The target is the sugar-specific transcriptional regulator TrmB from Paracoccus; the sequence may be one domain of it.

Target sequence: MIVKDITIPDDRIDRFILDLLTALDETQISMTEIRVYLVLSQSSLPLSLSEIARRINRDRKMARTIIDKMRESGFVANERDGISLTQESEDERQRLNGLVADALGASVGTRKRSSGPGPAE

Starting design, a 92-residue minibinder and the first reference: PSEEEQKEAMIKFLNLMIEMIKTIKKWTKELGLPGGERLIEVLDELEDFIKMIRKFVKEGYTLSQSKIKKLQPLAQILMMAYMMLKRKIKAQ

Structure prediction before any mutation:
Amino acid sequence: MIVKDITIPDDRIDRFILDLLTALDETQISMTEIRVYLVLSQSSLPLSLSEIARRINRDRKMARTIIDKMRESGFVANERDGISLTQESEDERQRLNGLVADALGASVGTRKRSSGPGPAE
Amino acid sequence: PSEEEQKEAMIKFLNLMIEMIKTIKKWTKELGLPGGERLIEVLDELEDFIKMIRKFVKEGYTLSQSKIKKLQPLAQILMMAYMMLKRKIKAQ
Repeated sequence: MIVKDITIPDDRIDRFILDLLTALDETQISMTEIRVYLVLSQSSLPLSLSEIARRINRDRKMARTIIDKMRESGFVANERDGISLTQESEDERQRLNGLVADALGASVGTRKRSSGPGPAE
Repeated sequence: PSEEEQKEAMIKFLNLMIEMIKTIKKWTKELGLPGGERLIEVLDELEDFIKMIRKFVKEGYTLSQSKIKKLQPLAQILMMAYMMLKRKIKAQ
């Protein structure tokens, strides 16, 4: 285990996460837009504006402004049943998810490359 | 999976992270984002860190399932930033 395993202190990774989020906040990349992305990426179904507002802890007017901006830039789309990530955004997200699943399967050594939908994570 | 397949899967994950970091830096510069200098500094340090991990994996060290899970949120934040900046570049 220890001889061949990479030792990474957990607080080092946490520090990078905080530094990255802080630096992103100092640019024109809105932290609230990141929160909307997270909410939509974790949902298997389109979400209503009201549900998005609730999950990001913002009033409906603010959520609408943020969604309108994200829609204008092609990040989200109106669907019949609500708001979702555009197909381009979802394809990029699925690419990351697939690589993570492959790496986790290789690390465990018990599953084949094609692990069913959604990793157990 | 064979030792070669395990190594390849880990390297592919780390390569995606490095690719995103490099692209985010490129687009940050092209967009002239306010505060972009600090973002590039953080990304330079992160790129070095991930490249160090990739070097060890290439040398035969294992990146454990626990560490992959701890890196996953960081990769997700990089992906979010990547996609948001990609849209801003296209809107220019």

Every structure and every binding effect described here is computed, not measured.

### Variant 1: Lys67 to Asp

Q: Lys67 sits near the start of the binder's helix 3. What happens when its charge is reversed by a change to Asp?

A: Predicted binding stays about level, and the reference is kept. Lys67 forms a hydrogen bond to the backbone of the target's Ile8, lies against that residue, and makes a salt bridge with the target's Asp10. Asp67 keeps both Ile8 contacts but loses the salt bridge, as expected between two negative charges. The surviving hydrogen bond may be why so little changes.

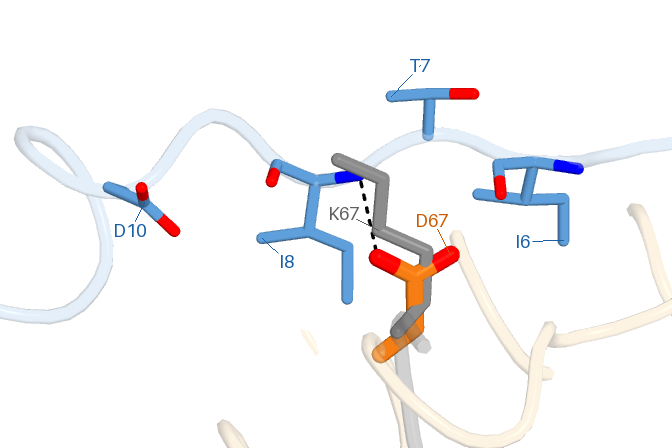
Lys67 to Asp, with the old side chain in gray, the new one in orange, and the target's Ile6, Thr7, Ile8 and Asp10 in blue. These views use one predicted model apiece and draw its polar contacts as dashes; only those that persist from model to model count as bonds in the text.

### Variant 2: Gln6 to Leu with Arg87 to Lys

Q: Two changes arrive together: Gln6 to Leu in helix 1, and Arg87 to Lys towards the end of helix 3. Does the pair help or hurt?

A: Neither, clearly: the predicted effect is close to neutral, and the reference stands. Gln6 rests on the target's Ala106, while Leu6 makes only light contact with Asp102, Ala103 and Gly105. Arg87 makes salt bridges with the target's Glu88 and Glu92 and hydrogen bonds to Ser89 and the backbone of Gly74. Lys87 keeps the Glu88 salt bridge, probably because it is still positively charged.

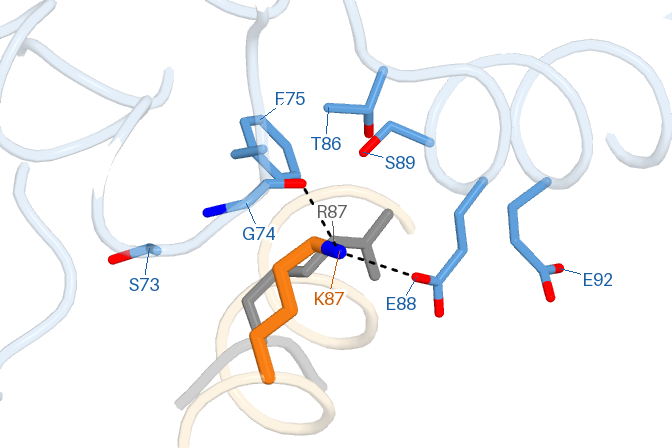
Arg87 to Lys, near the target's Ser73, Gly74, Phe75, Glu88, Ser89 and Glu92.

### Variant 3: Arg87 to Asn

Q: What if Arg87 becomes Asn, which is shorter and uncharged?

A: This variant is predicted to bind about as well as the reference, which does not change. On paper the loss is large: both salt bridges and both hydrogen bonds go, leaving Asn87 only its contact with the target's Ser73. The contacts do not explain why this costs so little.

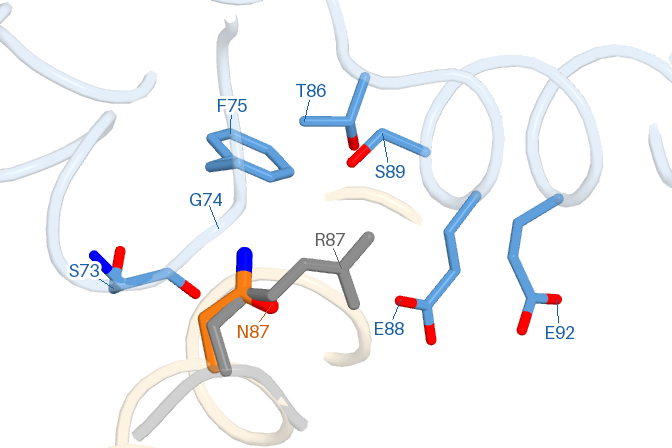
Arg87 to Asn, near the target's Ser73, Gly74, Phe75, Glu88, Ser89 and Glu92.

### Variant 4: Gln6 to Glu

Q: Gln6 in helix 1 now changes alone, to Glu. Does a negative charge matter here?

A: Apparently not, since the variant scores level with the reference, which is retained. Glu6 rests on the target's Ala106 just as Gln6 does. The two side chains are similar in size, which may be why the contact survives.

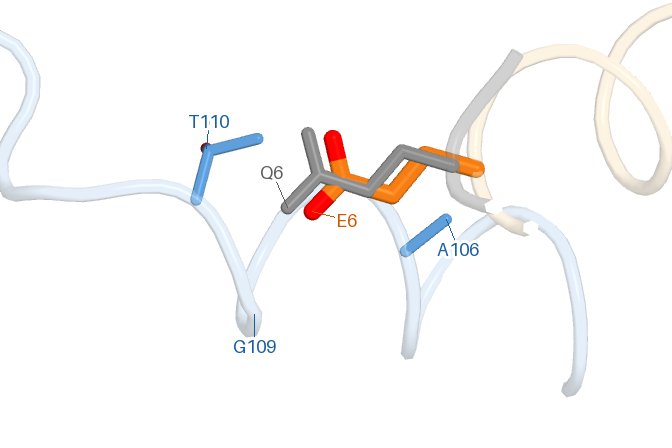
Gln6 to Glu, near the target's Ala106, Gly109 and Thr110.

### Variant 5: Lys67 to Phe with Leu85 to Val

Q: Both changes fall in helix 3: Lys67 to Phe near its start, and Leu85 to Val further along. Can added aromatic bulk make up for a lost charge?

A: Predicted binding is weaker, so the reference stays. Phe67 lies against the target's Ile8 and Ile13 but gives up the hydrogen bond to Ile8's backbone and the salt bridge with Asp10. Val85, a smaller side chain, has only slight contact with the target's Ile29, where Leu85 packs firmly. Phe has no polar group to replace the lost bonds, a likely part of the cost, but the pair does not show how much each change contributes.

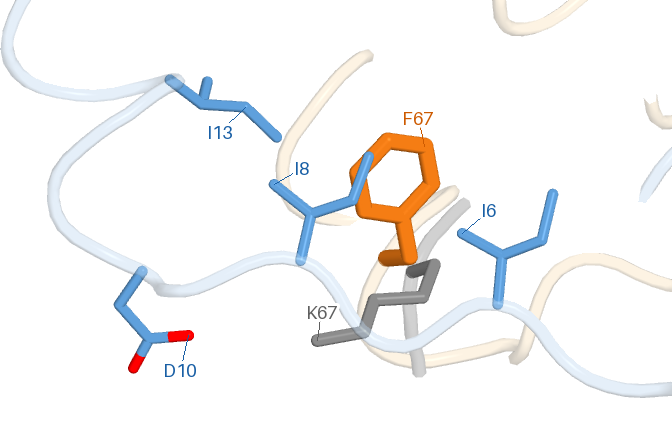
Lys67 to Phe, near the target's Ile6, Ile8, Asp10 and Ile13.

### Variant 6: Arg87 to Leu

Q: Arg87 has been tried as Lys and as Asn. How does a greasy Leu fare?

A: It is expected to reduce affinity, and the reference is unchanged. Leu87 still touches the target's Ser73 and Phe75, but every salt bridge and hydrogen bond is gone. Asn87 loses those bonds too without a clear penalty, so their loss alone is not a full account. A nonpolar side chain beside the acidic Glu88 and Glu92 may be the poorer fit.

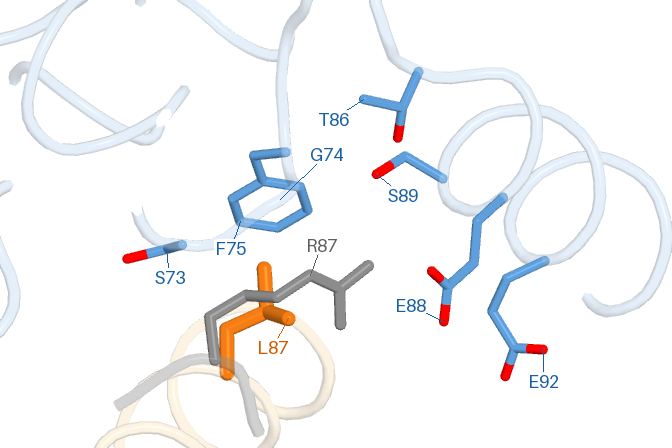
Arg87 to Leu, near the target's Ser73, Gly74, Phe75, Glu88, Ser89 and Glu92.

### Variant 7: Leu63 to Val

Q: Leu63 lies in the loop before helix 3. Does trimming it to Val matter?

A: The model sees no real difference, and the reference carries on. Leu63 packs against the target's Ile6, and the smaller Val63 only grazes it. This contact seems to contribute little to the prediction.

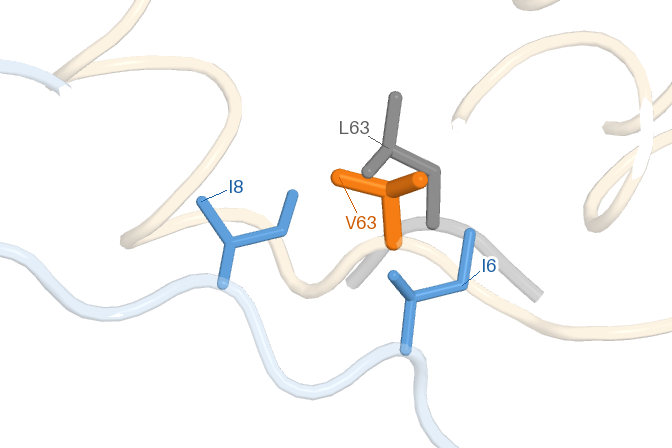
Leu63 to Val, near the target's Ile6 and Ile8.

### Variant 8: Phe49 to Trp with Gln72 to Arg

Q: Phe49 in helix 2 becomes Trp, and Gln72 in helix 3 becomes Arg. Is bigger better?

A: Not noticeably; the pair scores about even with the reference, which remains. Trp49 meets the same target residues as Phe49: Ile8, Arg12, Ile13 and Phe16. Arg72, like Gln72, lies against the target's Val100. With both sets of contacts preserved, a flat result is unsurprising.

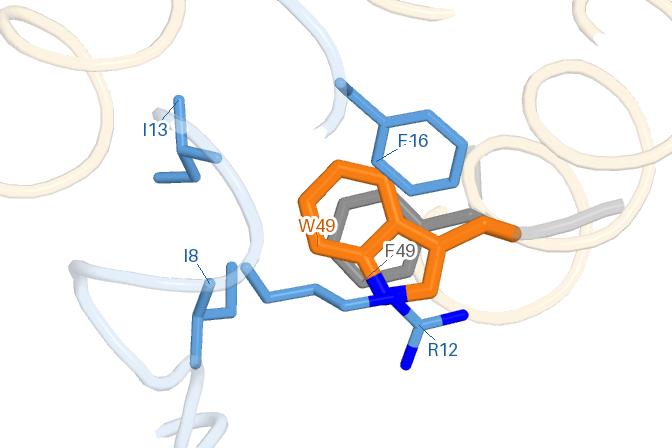
Phe49 to Trp, near the target's Ile8, Arg12, Ile13 and Phe16.

### Variant 9: Met80 to Phe

Q: Met80 sits in the second half of helix 3. What does an aromatic ring do in its place?

A: Predicted binding is stronger, and this variant becomes the new reference. Met80 packs against the target's Ile34, Tyr37 and Leu38. Phe80 gives up Leu38 but keeps the other two and adds Ile29, Glu33 and Phe75. An aromatic side chain probably suits this largely nonpolar, partly aromatic pocket.

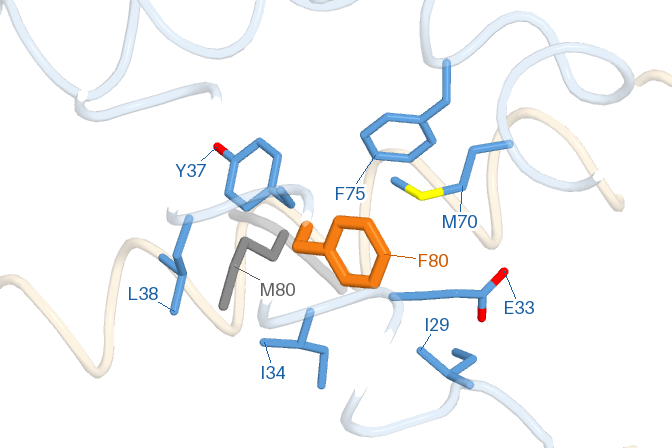
Met80 to Phe, near the target's Ile29, Glu33, Ile34, Tyr37, Leu38, Met70 and Phe75.

### Variant 10: Lys12 to Met with Lys67 to Pro

Q: With Phe80 in place, Lys12 in helix 1 changes to Met and Lys67 in helix 3 to Pro. What is the combined effect?

A: The predicted effect is negative, and the Phe80 reference is kept. Met12 gains firm contact with the target's Leu99, which Lys12 only brushes. Pro67 still rests on the target's Ile8 but loses the hydrogen bond to its backbone and the salt bridge with Asp10. Proline's side chain cannot form either bond, which may outweigh the gain at position 12, though the two changes are not separated.

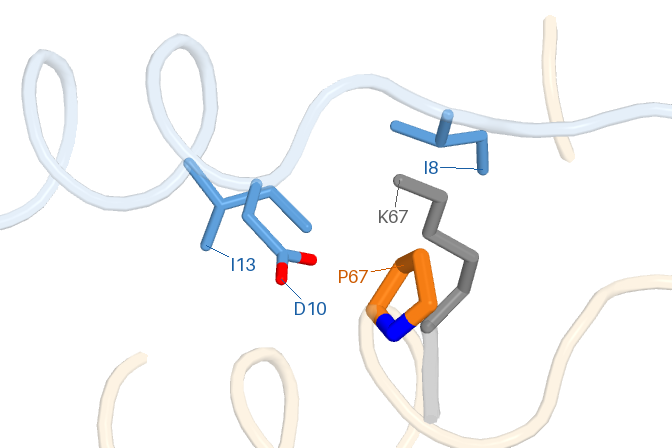
Lys67 to Pro, near the target's Ile8, Asp10 and Ile13.

### Variant 11: Leu39 to Tyr with Glu45 to Gln

Q: Two helix 2 positions change, Leu39 to Tyr and Glu45 to Gln. Does the larger ring at 39 pay off?

A: This variant is predicted to bind worse, leaving the reference as it was. Tyr39 keeps Leu39's contacts with the target's Ala23, Leu24 and Thr27 and adds Leu20, while Gln45 stays against Phe16. Elsewhere, the binder's Leu85 loses its contact with the target's Ile29. The contacts at the changed positions do not explain the drop.

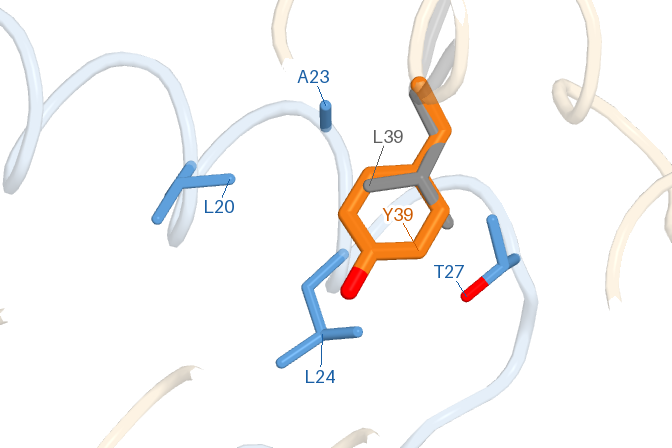
Leu39 to Tyr, near the target's Leu20, Ala23, Leu24 and Thr27.

### Variant 12: Lys70 to Arg with Met84 to Arg

Q: Helix 3 receives two arginines, replacing Lys70 and Met84. Does extra positive charge suit the target?

A: The pair scores above the reference and replaces it. Arg70 keeps the salt bridge with the target's Asp14 and the contact with Asp10, but leaves Ile13. Arg84 still packs against Ile29 and Phe75 and adds a salt bridge with Glu33, despite sitting near the target's like-charged Lys69. That new charge pairing is a plausible source of the gain, but the changes were not tested apart.

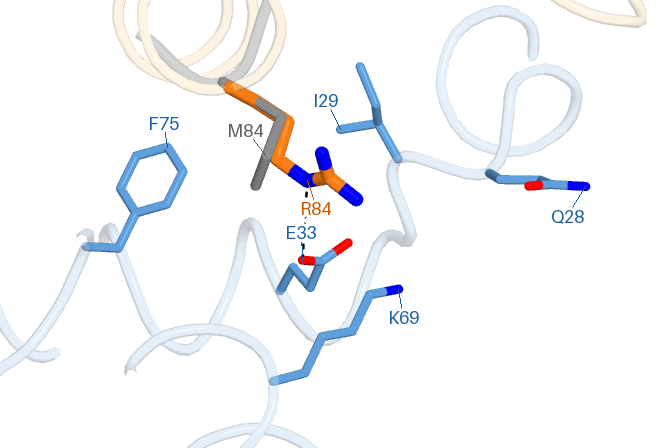
Met84 to Arg, near the target's Gln28, Ile29, Glu33, Lys69 and Phe75.

### Variant 13: Leu16 to Ile with Phe80 to Lys

Q: Leu16 in helix 1 becomes Ile, and Phe80 in helix 3 becomes Lys. Can a charge stand in for the ring?

A: Predicted binding is far weaker, and the reference holds. Phe80 touches the target's Ile29, Glu33, Ile34, Tyr37, Met70 and Phe75; Lys80 keeps only Tyr37 and a salt bridge with Glu33. Ile16 holds on to Leu99 but loses Leu96. Placing a charge among nonpolar target residues is the likelier main cost, though the pair leaves some doubt.

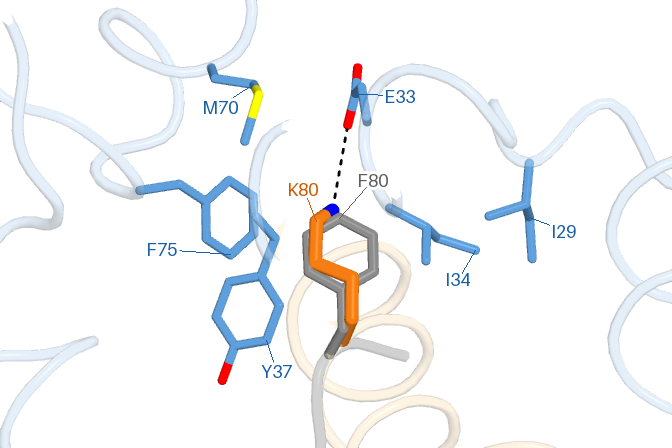
Phe80 to Lys, near the target's Ile29, Glu33, Ile34, Tyr37, Met70 and Phe75.

### Variant 14: Pro34 to Lys

Q: Pro34 lies in the loop between helices 1 and 2. What does Lys do there?

A: Very little: the prediction is essentially unchanged, as is the reference. Pro34 has only slight contact with the target's Glu26, Thr27 and Gln28, and Lys34 has equally slight contact with the first two. There is little here to lose.

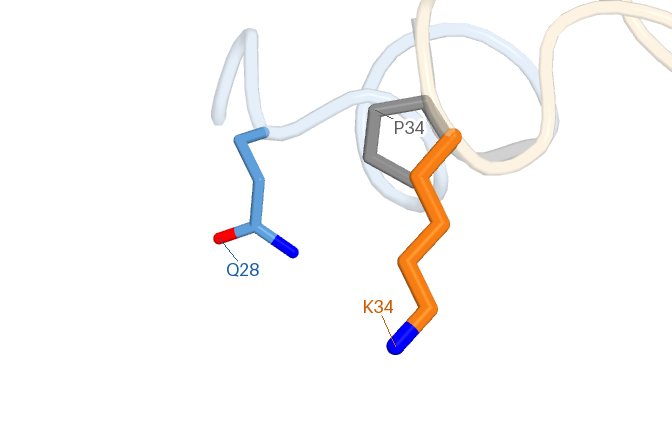
Pro34 to Lys, near the target's Gln28.

### Variant 15: Glu3 to Gln with Tyr82 to Phe

Q: Glu3 in helix 1 becomes Gln, and Tyr82 in helix 3 becomes Phe. Do these changes register?

A: They leave predicted binding roughly where it was, and the reference stays. None of the four side chains, old or new, has a lasting contact with the target, which fits the flat result.

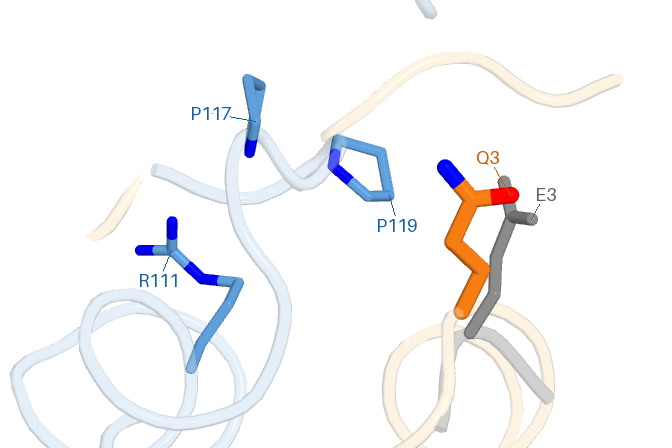
Glu3 to Gln, near the target's Arg111, Pro117 and Pro119.

### Variant 16: Ser64 to Thr

Q: Ser64 ends the loop leading into helix 3. Does the slightly larger Thr find something to hold?

A: It finds a contact, but the score is on a par with the reference, which is retained. Ser64 lightly touches the target's Ser107, whereas Thr64 packs against Asp5. The new contact brings no clear predicted benefit.

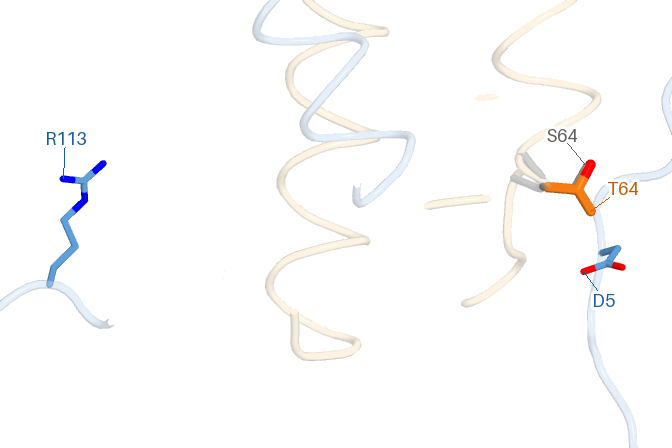
Ser64 to Thr, near the target's Asp5 and Arg113.

### Variant 17: Thr62 to Ser

Q: In the same loop, Thr62 changes to Ser. Is its side chain important?

A: It seems not to be, as predicted affinity hardly moves and the reference persists. The binder's backbone at 62 hydrogen-bonds with the backbone of the target's Lys4 and Ile6 in both versions. Ser62 also rests on Val3. A bond made by the backbone can survive a side-chain swap, which probably explains the tolerance.

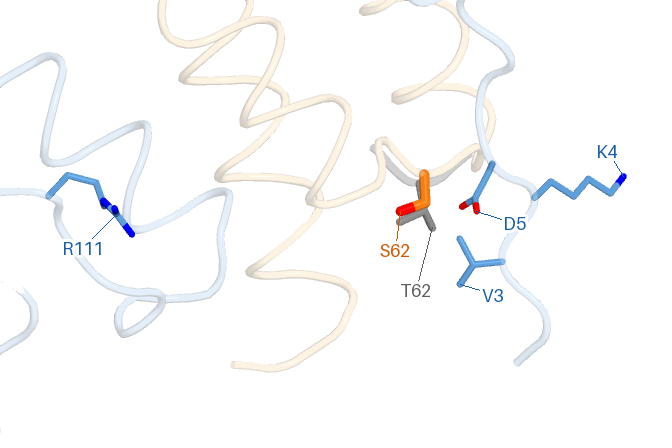
Thr62 to Ser, near the target's Val3, Lys4, Asp5 and Arg111.

### Variant 18: Gln6 to His with Pro73 to Ile

Q: Gln6 in helix 1 becomes His, and Pro73 in helix 3 becomes Ile. Both could reach for more contact; do they bind better?

A: The variant scores below the reference, which is not replaced. His6 trades the target's Ala106 for Ser107, adding a hydrogen bond to its backbone, and Ile73 packs more firmly on Ile17. Meanwhile the binder's Gln65 and Lys69 lose contact with the target's Leu104, and Ile68 with Ala103. Those losses may outweigh the local gains, but neither change can be singled out.

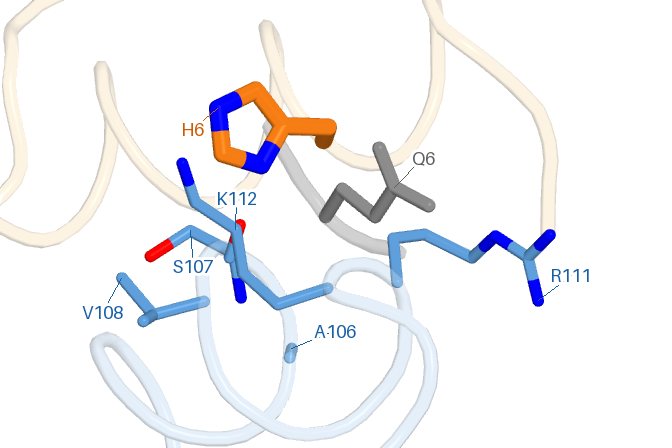
Gln6 to His, near the target's Ala106, Ser107, Val108, Arg111 and Lys112.

### What this target wants from a binder

The best design overall is the reference set by variant 12. It carries Met80 to Phe, Lys70 to Arg and Met84 to Arg, and its predicted binding is far stronger than the starting design's.

Final design: PSEEEQKEAMIKFLNLMIEMIKTIKKWTKELGLPGGERLIEVLDELEDFIKMIRKFVKEGYTLSQSKIKRLQPLAQILMFAYMRLKRKIKAQ

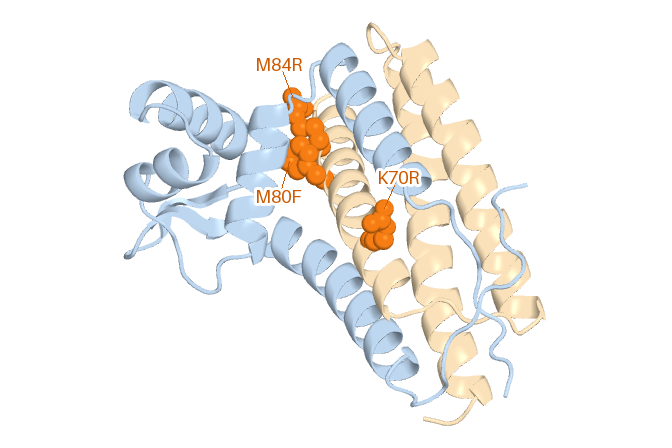
The whole final complex, with the target in pale blue, the binder in pale orange, and the side chains that differ from the start as orange spheres.

The predictions favor a binder whose helix 3 carries much of the interface. Position 80 wants a large aromatic side chain against the target's Ile29, Ile34, Tyr37 and Phe75; Phe improves on Met, and Lys there, tested alongside Ile16, goes with a severe loss. At position 84, Arg can pair with the target's Glu33, and at 70 a positive charge can pair with Asp14, although the two arginines share their credit.

Position 67 appears to want a polar side chain that hydrogen-bonds to the backbone of Ile8. Lys and Asp both do this; Phe and Pro do not, and both appear in weaker pairs. Position 87, beside Glu88 and Glu92, accepts Arg or Asn, and Lys within a neutral pair, but Leu is best avoided.

In helix 2, a broad aromatic at 49 suits the target's Ile8, Ile13 and Phe16. Leu39 is safer kept, since Tyr came with a loss, though Glu45 changed too. Positions 3, 34, 62, 63, 64 and 82 tolerate the modest changes tried, so they offer freedom more than affinity. Above all, a new contact is not a gain in itself: several variants add one and are still predicted to bind no better, or worse.